Student: How can a nanobody grip a mostly helical patch where oily side chains sit among polar and charged ones? The target is Stage II sporulation protein AA, an anti-sigma F factor antagonist from Streptomycetaceae.

Target: MDLHEDGGLRIVRAEAELDWERSQAFAERIREAARADGARVVVDLSAAVFADSSTLHVLLEARRELADRGGRLVLAGPLGAGIRRLFDLTMTSGHFEFAADTAAARHALENGPPDHLAEREPRSPET

Starting nanobody, numbered sequentially: QVQLVESGGGSVQAGGSLRLSCAASGYIGDIDLMAWFRQAPGKGDERVAVIVVSISLANYADSVKGRFTISQDNAKNTVYLQMNSLKPEDTALYYCASPNLKNIEPGPWNWGQGTQVTVSS

The predicted pose of the binder on its target:
């Protein structure tokens, strides 16, 4: 873990190519970042050029597990074309909170979820 | 190199149900996403449902959400579209397609020839 703050923010940076094996290592890093209740995790996708359905599955599970523990997941760009194509083809863009870059992701996590996500039933009332 | 064959189309009354099948053969080892599209008379193509087979993830267009269900039978290399509560506006040629999710460059999708669905009032 890179951070020691209360409810601390964790950043997990994706590699350029996320094949099946690398997606499993990536999942382990995210699970470690997401371990604490209320964890706030940024997944930085800006270096990623390629990802497949294994990566998508990892991100969806991370979102679910974080939500179950009162945490949050933000995916930080800028997104490469191959990564955008993955989300477009699978119709999953609406499943995630995105930020333009890691700085914007940190800002979003300091200010609570966007209104359209806040209409969900969150695990925590801090919205 | 991938062959997709649709079946199960037909004519039904509004409120009825149909189940479409899309069977894949040929070089199917790289296929992970299967999508259903429809083309209504005088309209462009609409993607109505997708499934990511390896993780059993299904997503739907708003126009069919709650009425259509996509599912898979990996032993038969087949995906299904269960269509319930059909409306006349669901009348279309339905076809399946499979892009390669691993392909960085956009390329042609593998397409089936389609199966006609007609829903009468």
């Amino acid at each position: 873990m890179d951070l020691h703050e209360d409810g601390g923010l964790r950043i997990v940076r994706a590699e350029a190519e996320l094949d099946w094996e690398r997606s499993q290592a990536f999942a382990e890093r995210i699970r470690e970042a997401a371990r604490a209740d209320g964890a706030r995790v940024v997944v930085d996708l800006s270096a990623a050029v390629f990802a497949d359905s294994s990566t998508l599955h990892v991100l969806l599970e991370a979102r679910r597990e974080l939500a179950d523990r009162g945490g949050r997941l933000v995916l930080a760009g800028p997104l490469g074309a191959g990564i955008r194509r993955l989300f477009d083809l699978t119709m999953t863009s609406g499943h995630f909170e995105f930020a333009a870059d890691t700085a914007a992701a940190r800002h979003a996590l300091e200010n609570g979820p966007p209104d359209h996500l806040a209409e969900r039933e969150p695990r925590s009332p801090e919205t | 190199q991938v062959q997709l064959v649709e079946s199960g189309g037909g004519s039904v009354q509004a409120g009825g149900s149909l189940r479409l099948s899309c069977a894949a053969s040929g070089y199917i080892g790289d296929i992970d996403l299967m999508a259903w599209f429809r083309q209504a008379p005088g309209k462009g193509d609409e993607r109505v449902a997708v499934i990511v087979v390896s993780i059993s993830l299904a997503n739907y267009a708003d126009s069919v959400k709650g009425r259509f269900t996509i599912s898979q039978d990996n032993a038969k290399n087949t995906v299904y579209l269960q269509m319930n509560s059909l409306k006349p506006e669901d009348t279309a040629l339905y076809y399946c397609a499979s892009p390669n999710l691993k392909n960085i460059e956009p390329g042609p999708w593998n397409w089936g020839q389609g199966t006609q669905v007609t829903v009468s009032s």

Tutor: It must cover the oily groups while giving buried polar atoms new partners. All structures and binding effects here are computed, not measured, and may be mistaken.

Student: What is the expected outcome of the first trial, I31G with E105L?

Tutor: Probably diminished binding. Binder position 31 has no steady contact either way. Leu105 gains a backbone hydrogen bond to target Arg85, but binder Asn100 loses its own, and binder Leu57 leaves target Leu56.

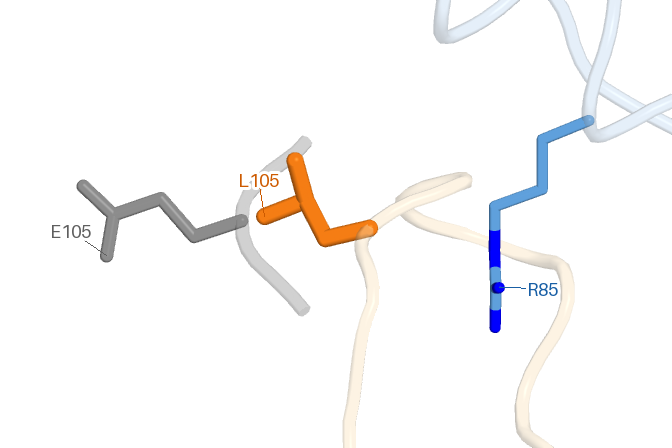
E105L beside target Arg85, with the old side chain gray, the new orange and the target blue. Here and below, any dashes link polar atoms that lie close in one sampled model; only those that persist from model to model count as bonds in the text.

Student: Does the binder bind better with A58G and E105L?

Tutor: No, it is predicted to bind worse. Position 58 stays uninvolved and Leu105 only grazes target Arg85. The same Asn100 and Leu57 contacts disappear, as does binder Pro99's packing against target Leu89.

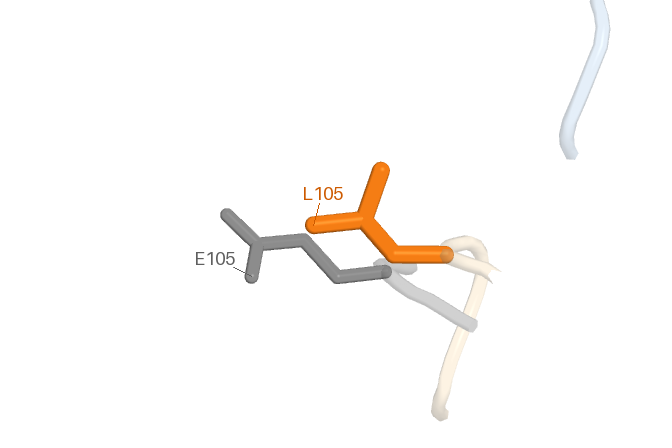
E105L, with no target residue near enough to draw.

Student: Weaker or stronger with I55Y and N59S?

Tutor: Much weaker in the model, with no reliable placement. In CDR2, Ile55 rested against target His57, while Asn59 touched target Met91 and hydrogen-bonded to His95 and the Thr90 backbone. Serine may be too short for that, or tyrosine too bulky.

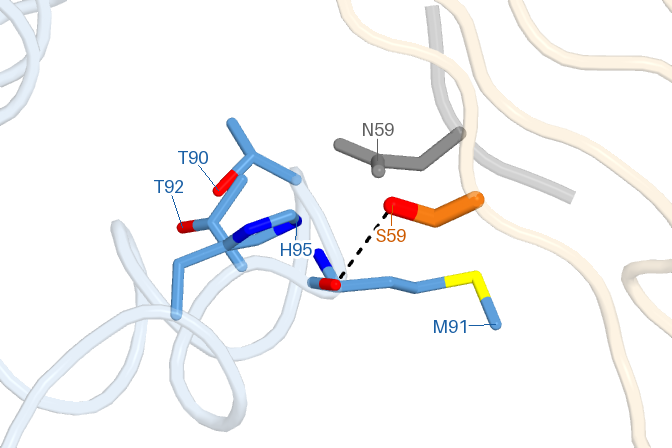
N59S with target Thr90, Met91, Thr92 and His95.

Student: What should we expect from D30S, E105L and W109D?

Tutor: Probably diminished binding. Binder positions 30 and 105 make no steady contact, and Asn100 again loses target Arg85. Trp109 covered target Leu89 and aspartate does not, plausibly leaving oily surface exposed.

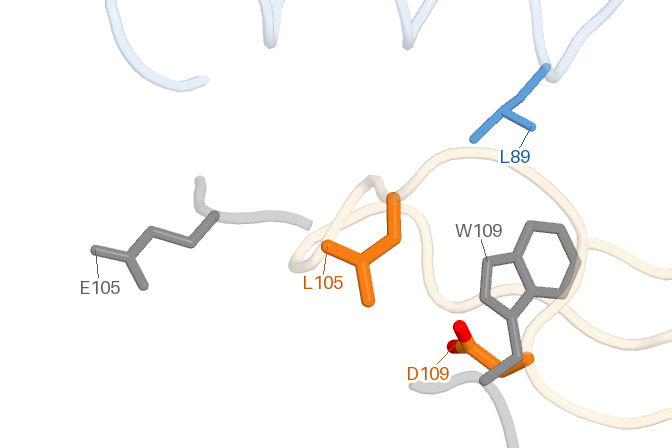
W109D and E105L with target Leu89.

Student: Is binding better with D32S and S54A?

Tutor: No, the prediction is far worse, and the pose is uncertain. Both original residues hydrogen-bonded to target Ser53. Alanine lacks a hydroxyl and serine is shorter than aspartate, so changing both may leave Ser53 unpartnered.

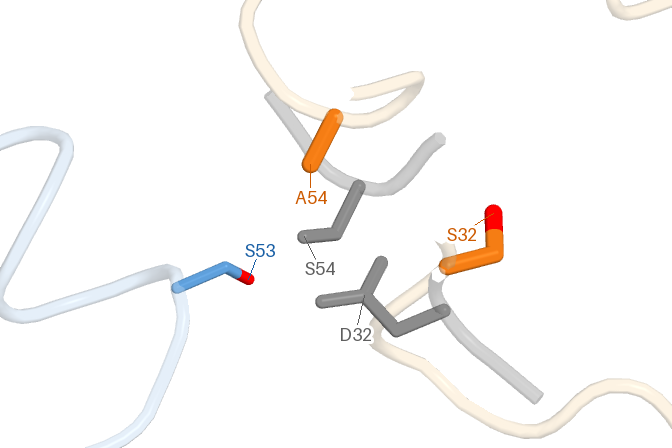
S54A and D32S with target Ser53.

Student: Weaker or stronger with V50A, V52L and N103I?

Tutor: Much weaker, as modelled, without a trustworthy pose. Both binder valines pressed against target Thr90, and Val50 also met Met91, so resizing them may spoil the fit. Asn103 bonded to target Arg85 through backbone, making its replacement harder to interpret.

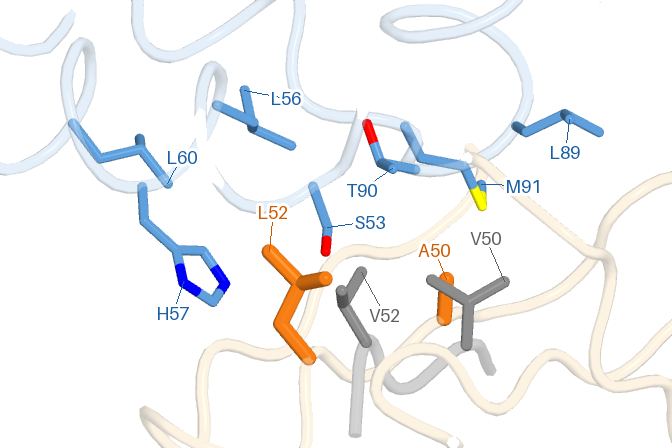
V50A and V52L near target Leu89, Thr90 and Met91.

Student: What is the forecast for D32S, N100D and K102R?

Tutor: Probably greatly diminished binding, with no dependable placement. Binder Asp32 bonded to target Ser53, Asn100 made a backbone bond to target Arg85, and Lys102 brushed target Phe50. D32S recurs, but never alone, so the cause stays open.

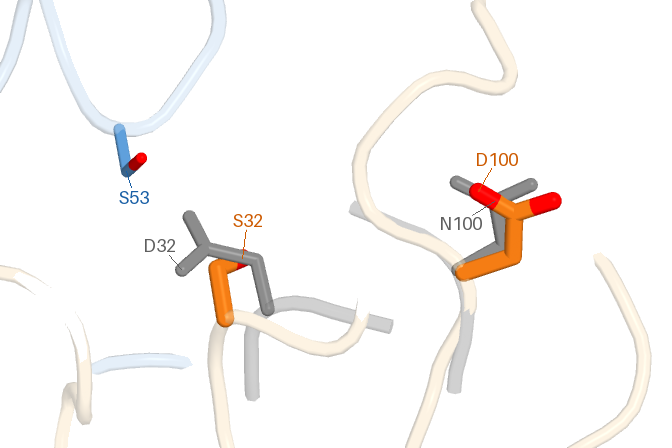
N100D and D32S with target Ser53.

Student: Does it bind better with P99Y and K102R?

Tutor: Yes, better by prediction, making this the best design so far. In CDR3, Tyr99 packs against target Leu89 as proline did, perhaps covering it more fully. Arg102 grazes target Asp52 as well as Phe50, and binder Pro106 settles against target Arg85. The gain comes despite losing binder Asp32's and Asn100's hydrogen bonds and Leu57's contact with target Leu56.

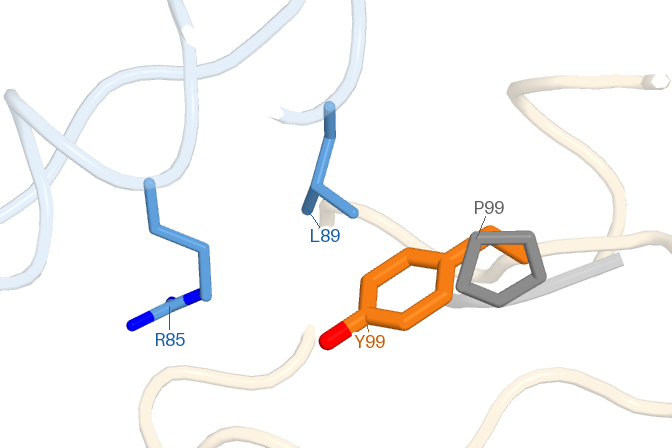
P99Y with target Arg85 and Leu89.

Student: Building on that, weaker or stronger with S54A and I104P?

Tutor: Neither, the model suggests, so we keep neither replacement. Ala54 cannot hydrogen-bond to target Ser53. Pro104 preserves isoleucine's packing against target Phe50 but lacks its backbone bond to Arg85. Those bonds may matter little, or the effects may offset.

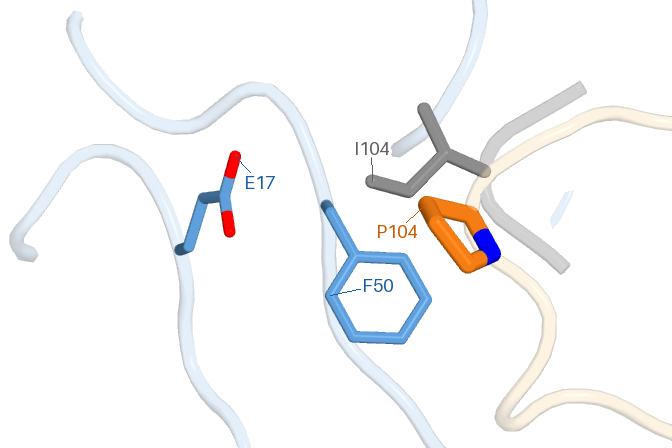
I104P with target Glu17 and Phe50.

Student: What do we expect from Y99F, L101F and I104T?

Tutor: Probably diminished binding. Phe99 keeps target Leu89 and adds Arg85, while Phe101 keeps target Leu86 and Leu89 and adds Phe50 and Asp52. However, Thr104 gives up Phe50 and the Arg85 bond, and binder Pro106 leaves Arg85. The new contacts apparently do not compensate.

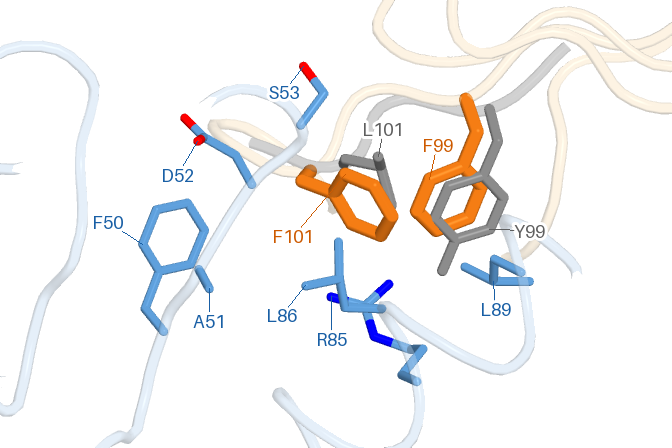
L101F and Y99F near target Phe50, Asp52, Arg85, Leu86 and Leu89.

Student: Is binding better with V52F, I55N and L57T?

Tutor: No, it is computed to be far worse, with no credible pose. These CDR2 residues packed against target Thr90, His57 and Leu60, respectively. Phenylalanine may crowd the interface, while asparagine and threonine offer less nonpolar surface.

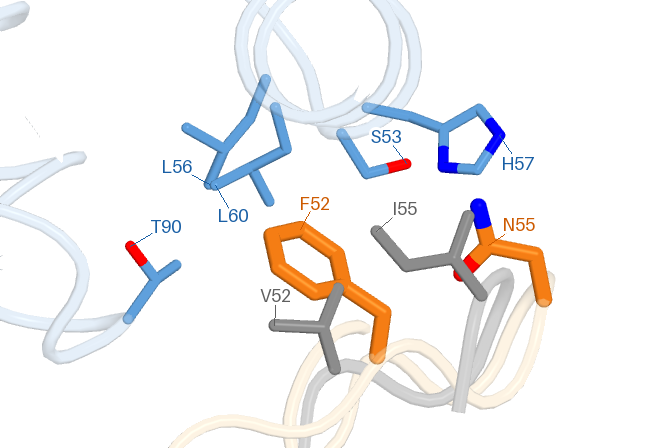
V52F and I55N near target His57, Leu60 and Thr90.

Student: Weaker or stronger with I31G, I104P and E105L?

Tutor: Stronger, by prediction, and all three carry forward into the best design so far. Gly31 makes no steady contact, Leu105 skims target Arg85, and binder Leu101 loses target Leu86. Pro104 retains both the Phe50 packing and the Arg85 backbone bond. Contacts do not explain the gain, though proline might stiffen the loop. Each replacement appeared earlier without an overall improvement, so context seems to matter.

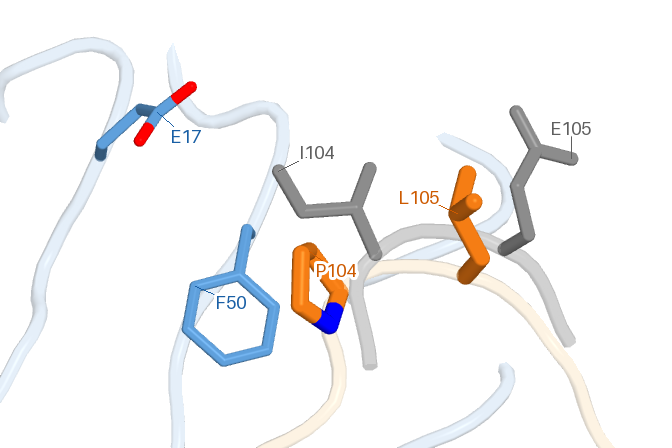
I104P and E105L with target Glu17 and Phe50.

Student: What is the likely outcome of V50S, N59Q and P106D?

Tutor: Probably greatly diminished binding. Ser50 loses target Thr90 and scarcely reaches Met91. Gln59 keeps target Met91 and His95 but misses the Thr90 backbone. Asp106 leaves target Arg85 despite their opposite charges. The binder's framework Arg47 also loses its bond to target Asp88's backbone, and Pro104 shifts from target Phe50 toward Gly82 and Arg85.

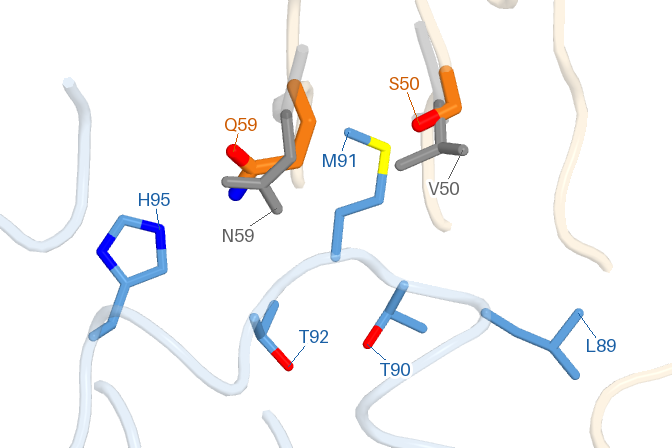
N59Q and V50S near target Thr90, Met91 and His95.

Student: Does it bind better with G31F, P106R and W109S?

Tutor: No, far worse in the prediction. Phe31 finds no steady partner. Arg106 only grazes target Arg85, where proline packed, possibly because like charges repel. Ser109 gives up tryptophan's contact with target Leu89, and binder Arg47 loses its bond to that residue's backbone.

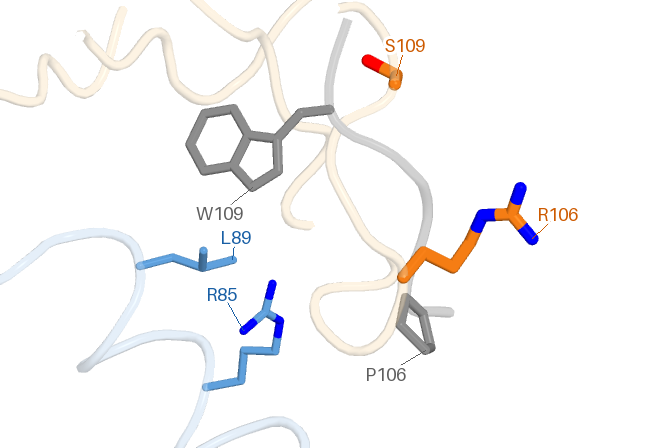
P106R and W109S with target Arg85 and Leu89.

Student: Weaker or stronger with Y99P, P104D and L105V?

Tutor: Much weaker, as computed. Pro99 still meets target Leu89, and Val105 loses a marginal touch on target Arg85. Asp104 drops the Arg85 bond and puts a charge against target Phe50, which is probably unfavorable. Binder Pro106 also leaves Arg85.

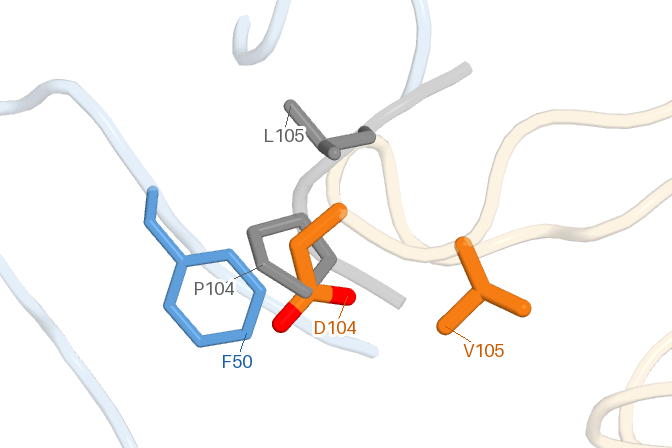
P104D and L105V with target Phe50.

Student: What is expected with S54H, Y99M and R102M?

Tutor: Probably greatly diminished binding. His54 loses serine's bond to target Ser53. Met99 keeps target Leu89, but binder Leu101 leaves it, and Pro104 loses its bond to target Arg85. Met102 packs against target Asp52 without arginine's complementary charge. No single cause stands out.

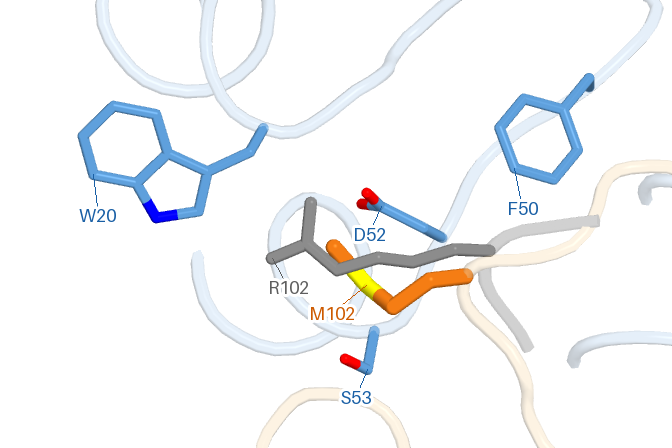
R102M near target Trp20, Phe50, Asp52 and Ser53.

Student: Which design is best overall?

Tutor: The one carrying I31G, P99Y, K102R, I104P and E105L. It is predicted to bind far better than the start, with a confidently modelled interface.

Its sequence: QVQLVESGGGSVQAGGSLRLSCAASGYIGDGDLMAWFRQAPGKGDERVAVIVVSISLANYADSVKGRFTISQDNAKNTVYLQMNSLKPEDTALYYCASYNLRNPLPGPWNWGQGTQVTVSS

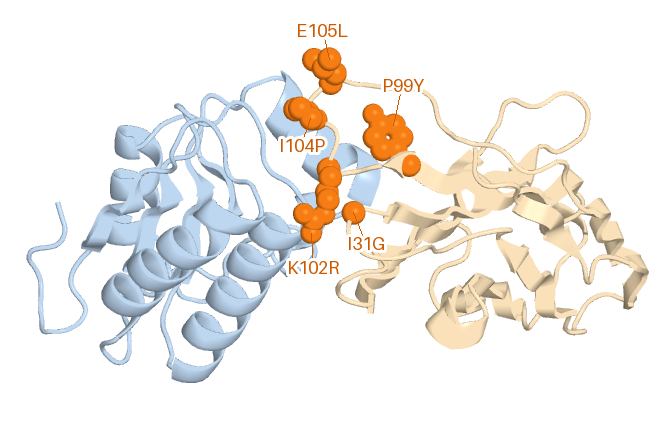
The final complex, with the target pale blue, the binder pale orange and changed side chains as orange spheres.

Student: So what does this target want from a binder?

Tutor: The predictions favor nonpolar cover for target Leu89, supplied by binder Leu33, Tyr99, Leu101 and Trp109. They favor compact valines at binder 50 and 52 against target Thr90, with Ile55 and Leu57 meeting target His57 and Leu60. Binder Pro104 and Pro106 suit target Phe50 and Arg85.

For hydrogen bonds, they favor binder Arg47 reaching the target's Asp88 and Leu89 backbone, and Asn59 bridging target His95 and the Thr90 backbone. Binder Ser54's bond to target Ser53 looks more negotiable.

They argue against small polar residues at binder 50 or 109, charges at 104 or 106, and resizing CDR2's contact residues. Since replacements always came in groups, each preference remains an inference.